# Designing a Nanobody Against a Helical Face of ZapA

A methionine sits on a helix at the middle of this site, and side chains from three separate loops of the binder converge on it. Such a side chain is long, flexible and greasy, and it invites nonpolar partners. Around it lie more nonpolar residues, with acidic ones toward the edges.

The target is the cell division protein ZapA from Alphaproteobacteria, which is known for associating with the division protein FtsZ. The binder is a nanobody, a single antibody domain of 118 residues. No binding measurement supports anything below: structures and outcomes alike are computed predictions.

Target sequence: MAQVEIKINGRDYRIACEDGQETHLSNLATYLDEKVNELVEEVGQIGDTSLMVMAGLLITDELSDSREELKEARDDAARESQSAVDDTEERVATQIDAVSERVERLSAMLADG

Starting binder sequence: EVQLQASGGGLVQPGGSLRLSCAASGITSDFILWSWYRQAPGKQREVVATILGEDLTDYQDSVEGRFTISRDMAKNTVYLQMNSLKPEDTAVYFCNAFIFLRSPKSYWGQGTQVTVSS

Numbering runs sequentially along each chain as shown, not by an antibody scheme. The central methionine is the target's M54. Near it on the helices lie L39, V43, V53, L57 and L58, with I46 on a loop. The acids E42, D61 and D65 supply negative charge.

In the starting model, the binder's L33 (CDR1), F98 and F100 (both CDR3) pack against M54. L52 and L56 (CDR2) cover V53, T50 and D58 (CDR2) meet I46, and R102 (CDR3) forms salt bridges with D61 and D65. Each step below edits the working design, meaning the best one so far.

## S to H at position 106

The first edit was S to H at position 106, late in CDR3. The serine made no steady contact with the target, although the acidic E42 was within reach of a larger side chain.

Predicted affinity rose, and H106 was carried forward into the working design. In the model, the histidine side chain hydrogen-bonds to both the side chain and the backbone of E42. The likely reason is that a larger polar group found a partner where serine had none. Some contacts shifted elsewhere: L52 gained M54 and L56 gained the target's S50, while framework residues Y37 and V47 lost contacts with V43 and I46.

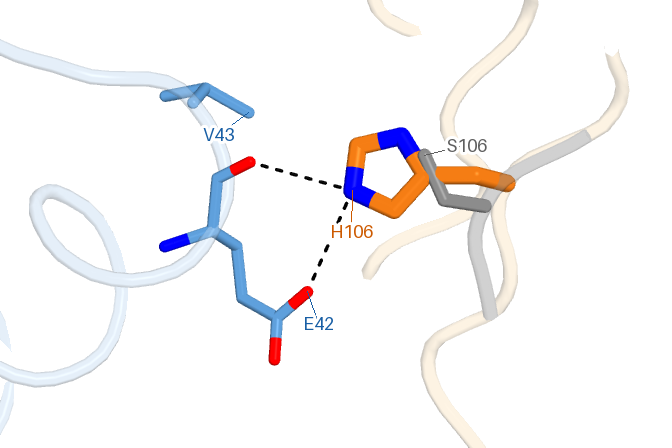
S to H at position 106, near the target's E42 and V43, with the old side chain in gray, the new one in orange and the target's residues in blue. Only one of the repeated predictions is pictured each time, with dashes for its possible hydrogen bonds; the discussion ignores those that don't recur across predictions.

## D to N at position 58

The next edit was D to N at position 58, in CDR2. The aspartate packed against I46 and hydrogen-bonded to the target's S50. Asparagine is nearly the same size but carries no charge.

Predicted affinity held level, so the working design kept D58. N58 still packed against I46, but its hydrogen bond went to the backbone of I46 instead of to S50. One polar contact seems to have stood in for another, which suggests that the negative charge itself matters little here.

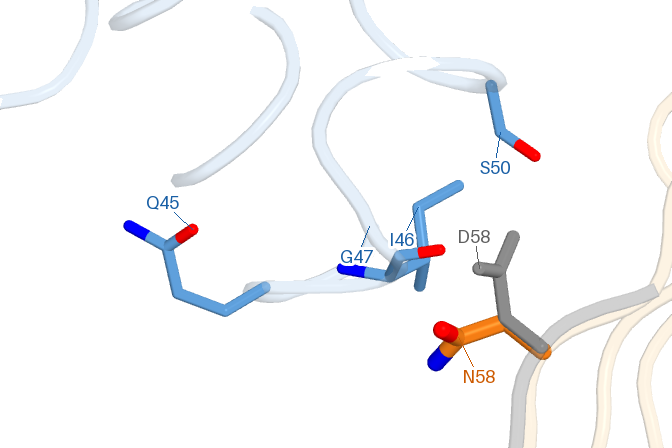
D to N at position 58, with the target's Q45, I46, G47 and S50.

## L to R at position 56 and F to M at position 100

This step made two edits: L to R at position 56 in CDR2, and F to M at position 100 in CDR3. L56 packed against the target's T49 and S50. F100 lay against M54, L57 and L58, so both old residues offered nonpolar surface to the site.

The modelled interaction became far weaker, and neither edit was kept. The model could not place either new side chain reliably, so the old contacts had no dependable replacement. Putting a charge where leucine had packed is a plausible cost, but the two edits came together and the loss cannot be divided between them.

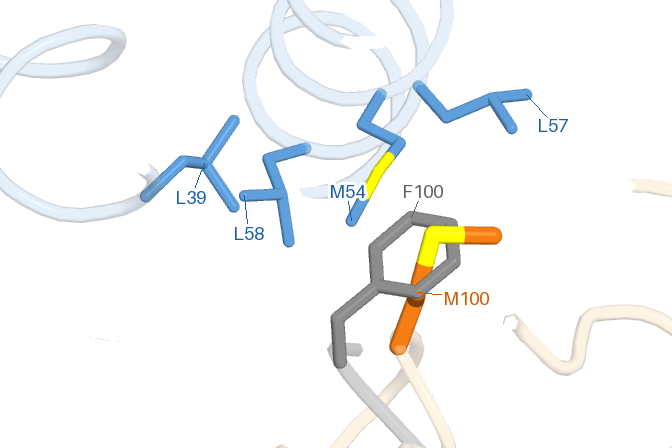
F to M at position 100, with the target's L39, M54, L57 and L58.

## L to A at position 33

Here the edit was L to A at position 33, in CDR1. The leucine touched three of the target's nonpolar residues at once: V43, I46 and M54. Alanine is also nonpolar, but much smaller.

Predicted affinity fell sharply, and L33 stayed. A33 reached only M54. Y37, V47 and D58 picked up contacts with V43, I46 and G47, while F31 lost L57 and L56 lost the target's S50. The simplest inference is that alanine is too short to fill the space leucine had occupied, and the gains nearby did not make up for it.

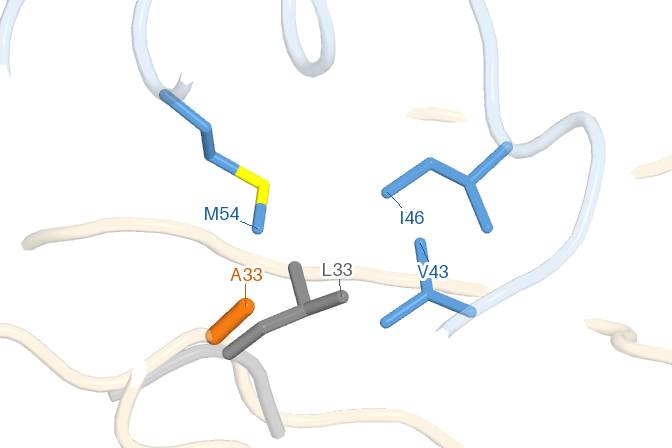
L to A at position 33, with the target's V43, I46 and M54.

## T to S at position 50 and F to M at position 98

Two edits were paired: T to S at position 50 in CDR2, and F to M at position 98 in CDR3. The binder's T50 packed against I46. F98 covered E42, V43 and M54 with its aromatic ring.

The pair lowered predicted affinity, and the working design was left unchanged. The new serine still packed against I46, and V47 regained its contact there, but M98 made only marginal contact with F98's three partners. That points toward the loss of the broad ring, though this pair alone cannot prove it.

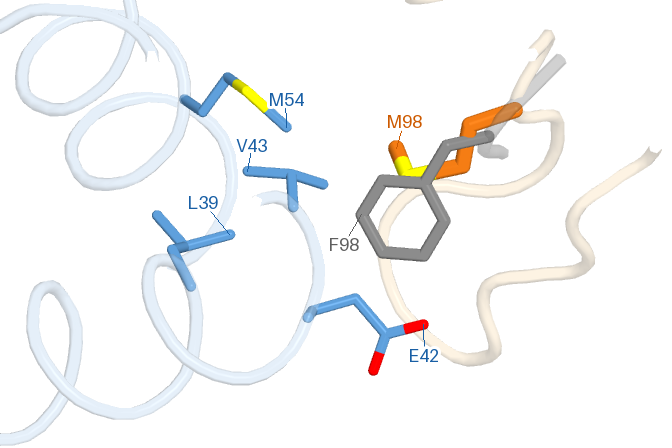
F to M at position 98, with the target's L39, E42, V43 and M54.

## R to K at position 102 and P to M at position 104

Both of these edits fell in CDR3: R to K at position 102, and P to M at position 104. R102 formed salt bridges with D61 and D65. P104 had no steady contact with the target.

The modelled interaction grew stronger, and both edits were carried forward. K102 kept the two salt bridges and also packed against D61, while M104 gained contact with L39 and E42. A long nonpolar side chain reaching L39 is a reasonable explanation, but the edits were never tested apart, so the gain belongs to the pair.

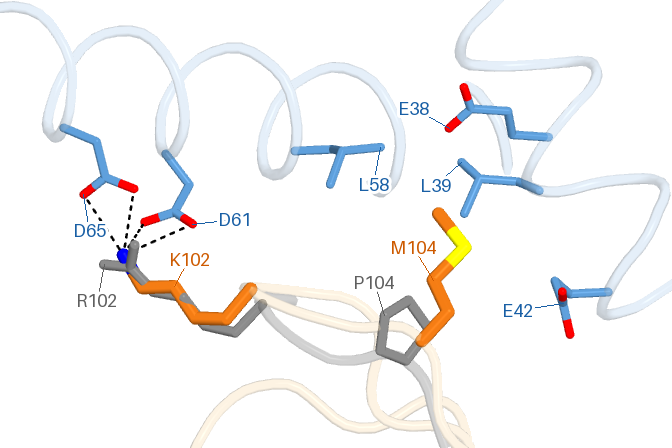
R to K at position 102 and P to M at position 104, with the target's E38, L39, E42, L58, D61 and D65.

## I to R at position 99

The edit was I to R at position 99, in CDR3. This exchanges a nonpolar side chain for a long, positively charged one. The isoleucine had no steady contact with the target.

Predicted affinity stayed about where it was, and I99 was retained. R99 made no steady contact either. With nothing lost or gained at the interface, a level result is unsurprising.

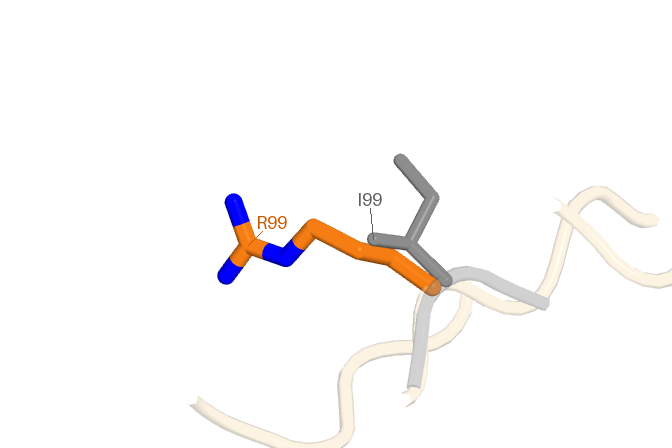
I to R at position 99, where no target residue is close enough to be drawn.

## K to R at position 105

Next came K to R at position 105, also in CDR3. The lysine lay between two residues that touch the target, yet had no steady contact of its own. The edit preserved the positive charge.

There was essentially no change in predicted affinity, and K105 remained. The arginine also found no steady partner, and the charge was the same as before.

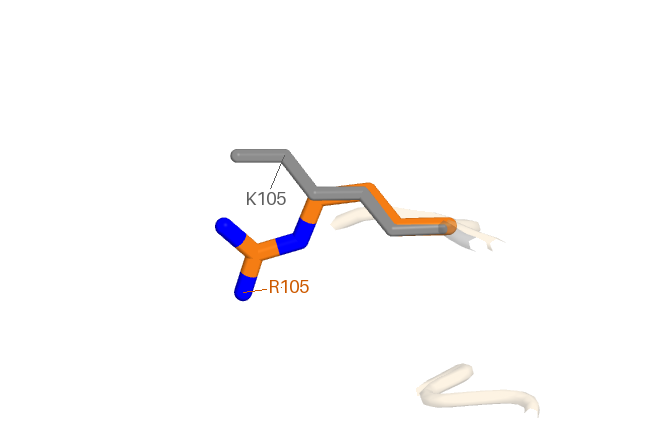
K to R at position 105, where no target residue is close enough to be drawn.

## F to Y at position 31 and L to S at position 33

Two CDR1 edits were made together: F to Y at position 31, and L to S at position 33. F31 touched L57 only marginally. L33 packed against V43, I46 and M54.

Predicted affinity decreased, and neither edit was adopted. Y31 made firmer contact with L57, but S33 was left with only a marginal touch on M54, and L56 lost the target's S50. A small, polar serine is a poor substitute for leucine among nonpolar neighbours, which probably outweighed any help from the tyrosine.

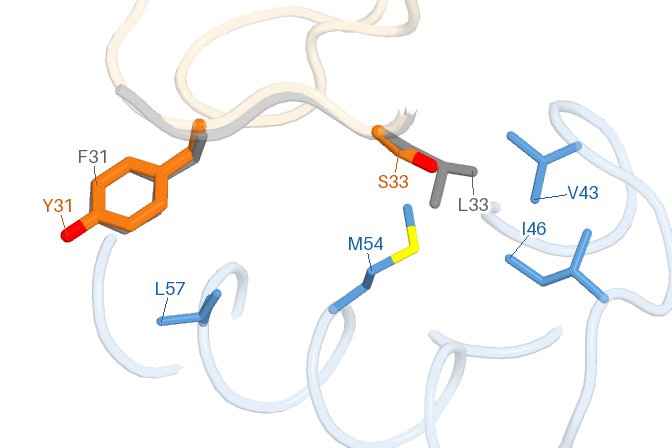
L to S at position 33 and F to Y at position 31, with the target's V43, I46, M54 and L57.

## L to I at position 33 and D to G at position 58

This step combined L to I at position 33 with D to G at position 58. L33 had its three nonpolar partners, V43, I46 and M54. D58 packed against I46 and hydrogen-bonded to the target's S50.

The modelled interaction weakened greatly, so L33 and D58 both stayed. I33 kept only M54, and G58 barely met I46 and S50. L52, L56 and F98 each lost a contact too, while Y37 gained a hydrogen bond to the backbone of E42. Glycine has no side chain to replace aspartate's contacts, but the pair does not show how much each edit cost.

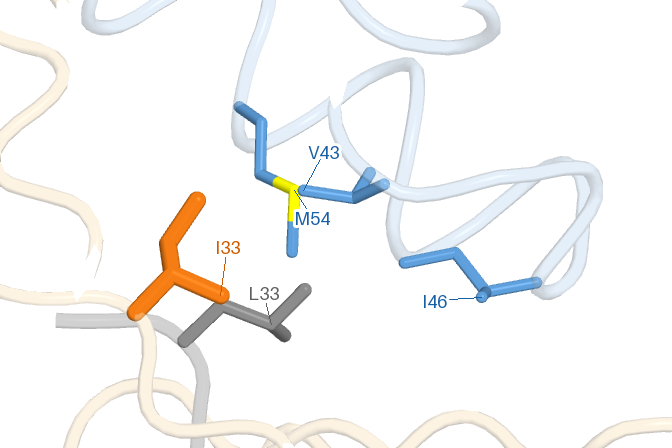
L to I at position 33, with the target's V43, I46 and M54.

## L to Y at position 52 and F to Y at position 98

The edits were L to Y at position 52 in CDR2, and F to Y at position 98 in CDR3. L52 packed against V53 and M54, and F98 against E42, V43 and M54. Both replacements are aromatic and carry a polar hydroxyl.

Predicted affinity dropped by a large margin, and the working design did not change. Neither tyrosine could be placed reliably in the model. The added hydroxyls may suit these nonpolar surroundings badly, but the contacts do not settle the cause or separate the edits.

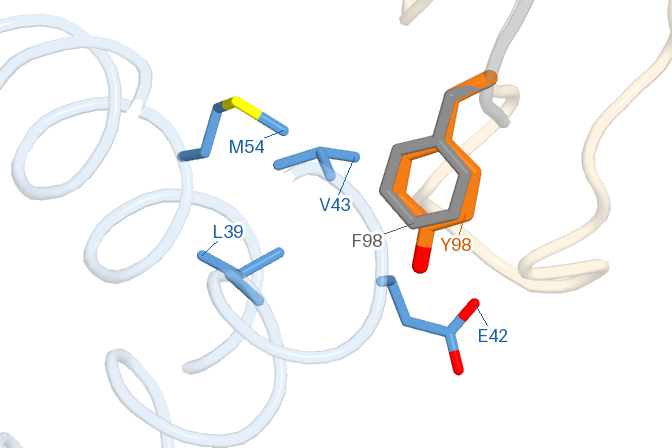
F to Y at position 98, with the target's L39, E42, V43 and M54.

## F to M at position 98

Here F to M at position 98 was tried alone. The phenylalanine still packed against E42, V43 and M54.

Predicted affinity fell, and F98 was kept. M98 packed only against V43. Methionine is nonpolar but lacks a ring, and it seems to cover less of this surface. This shows that the edit is unfavourable by itself in the model, though the effect of T to S at position 50 remains unknown.

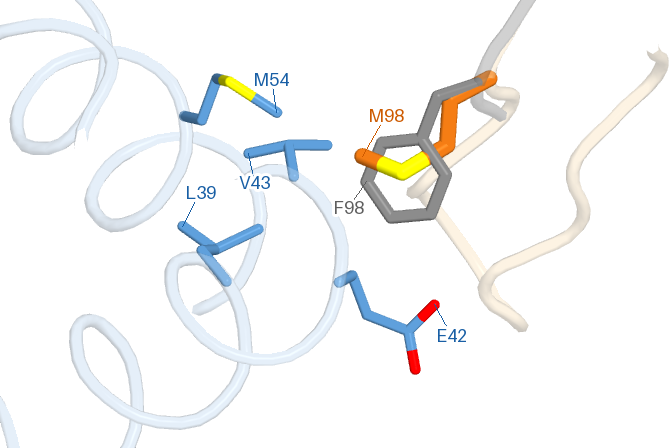
F to M at position 98, with the target's L39, E42, V43 and M54.

## I to V at position 32

The edit was I to V at position 32, in CDR1, a slight trim of one nonpolar side chain. I32 made no steady contact with the target, despite sitting beside L33.

The prediction barely moved, and I32 was retained. V32 made no steady contact either, which fits a small change away from the interface.

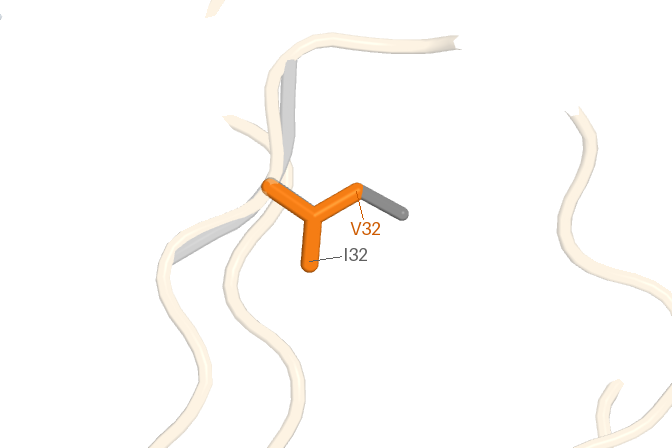
I to V at position 32, where no target residue is close enough to be drawn.

## L to W at position 56

This edit was L to W at position 56, in CDR2. The leucine packed against T49, S50 and V53 of the target. Tryptophan offers a much larger nonpolar surface.

The modelled interaction became weaker, and L56 stayed. W56 still packed against T49 and V53 but lost S50. The extra bulk may simply fit less well here than leucine does.

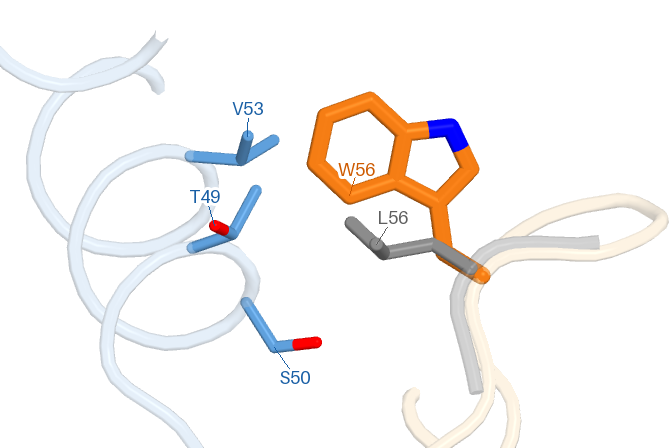
L to W at position 56, with the target's T49, S50 and V53.

## L to I at position 33

L to I at position 33 was now tried alone. Isoleucine has the same number of atoms as leucine but branches closer to the backbone. L33 packed against V43, I46 and M54.

Predicted affinity decreased, and the leucine remained. I33 held M54 but lost V43 and I46. Since size is unchanged, the shape of the side chain is the likely cause.

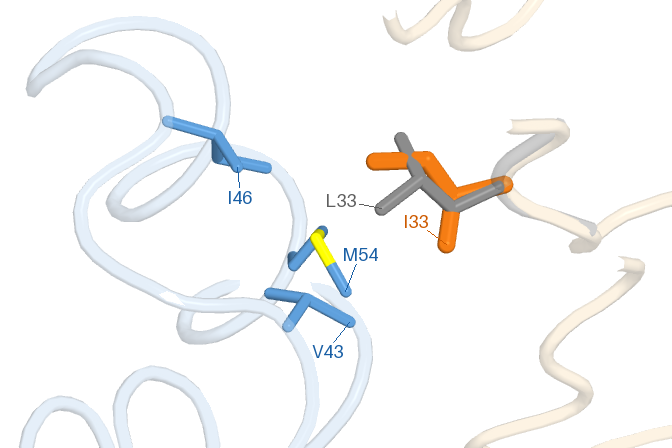
L to I at position 33, with the target's V43, I46 and M54.

## L to I at position 33 and F to L at position 98

The last step joined L to I at position 33 with F to L at position 98. L33 touched V43, I46 and M54, and F98 touched E42, V43 and M54.

The pair reduced predicted affinity, and neither edit was carried forward. I33 kept only M54, and L98 only V43. Both positions lost coverage, and leucine lacks the ring of phenylalanine, though its separate cost was not isolated.

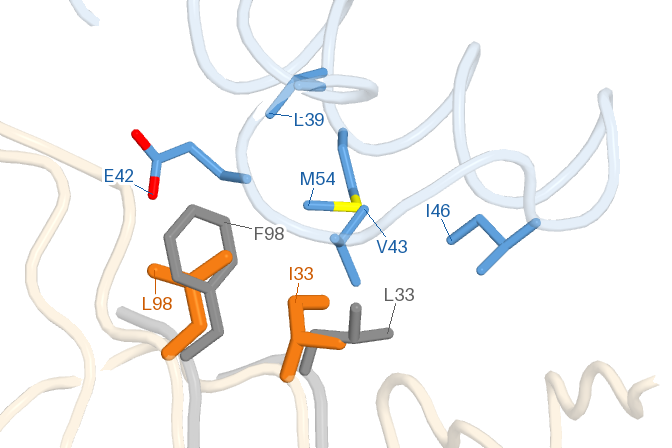
F to L at position 98 and L to I at position 33, with the target's L39, E42, V43, I46 and M54.

## The final design

The overall best carries three edits: R to K at position 102, P to M at position 104 and S to H at position 106. Its predicted affinity is far higher than the starting design's, and its modelled interface is held with moderate confidence.

Final binder sequence: EVQLQASGGGLVQPGGSLRLSCAASGITSDFILWSWYRQAPGKQREVVATILGEDLTDYQDSVEGRFTISRDMAKNTVYLQMNSLKPEDTAVYFCNAFIFLKSMKHYWGQGTQVTVSS

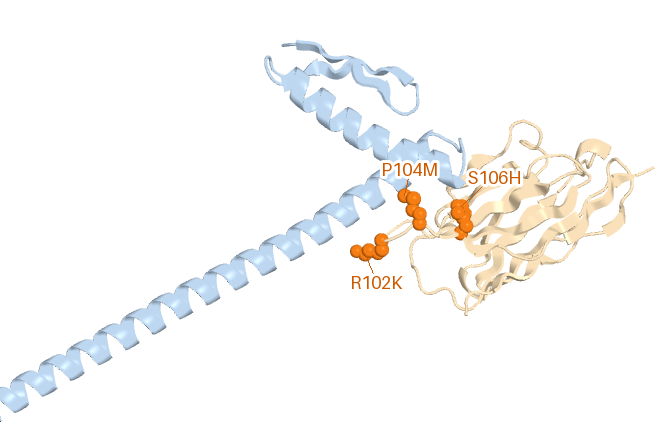
The whole final complex, with the target in pale blue, the binder in pale orange and the side chains that differ from the start as orange spheres.

## What this target wants from a binder

The predictions favor a nonpolar core around M54, framed by polar and charged contacts. Position 33 wants leucine: isoleucine alone and alanine alone both did worse, as did serine paired with another edit. Position 98 favors phenylalanine. Methionine alone was worse, and the pairs containing tyrosine or leucine also fell.

Position 56 favors leucine over tryptophan, and arginine there is doubtful, having failed only as part of a pair. L52 and F100 are best kept for their nonpolar contacts, though their replacements were also tested only in pairs. At position 58, aspartate and asparagine looked equivalent, while glycine is a risk.

Toward the acidic edge, histidine at position 106 suits E42, and a positive charge at position 102 suits D61 and D65. Lysine there and methionine at position 104 are favored together. Positions 32, 99 and 105 tolerated the one swap each received, so they offer little leverage. Above all, avoid shrinking or reshaping the side chains that meet M54 and its neighbours.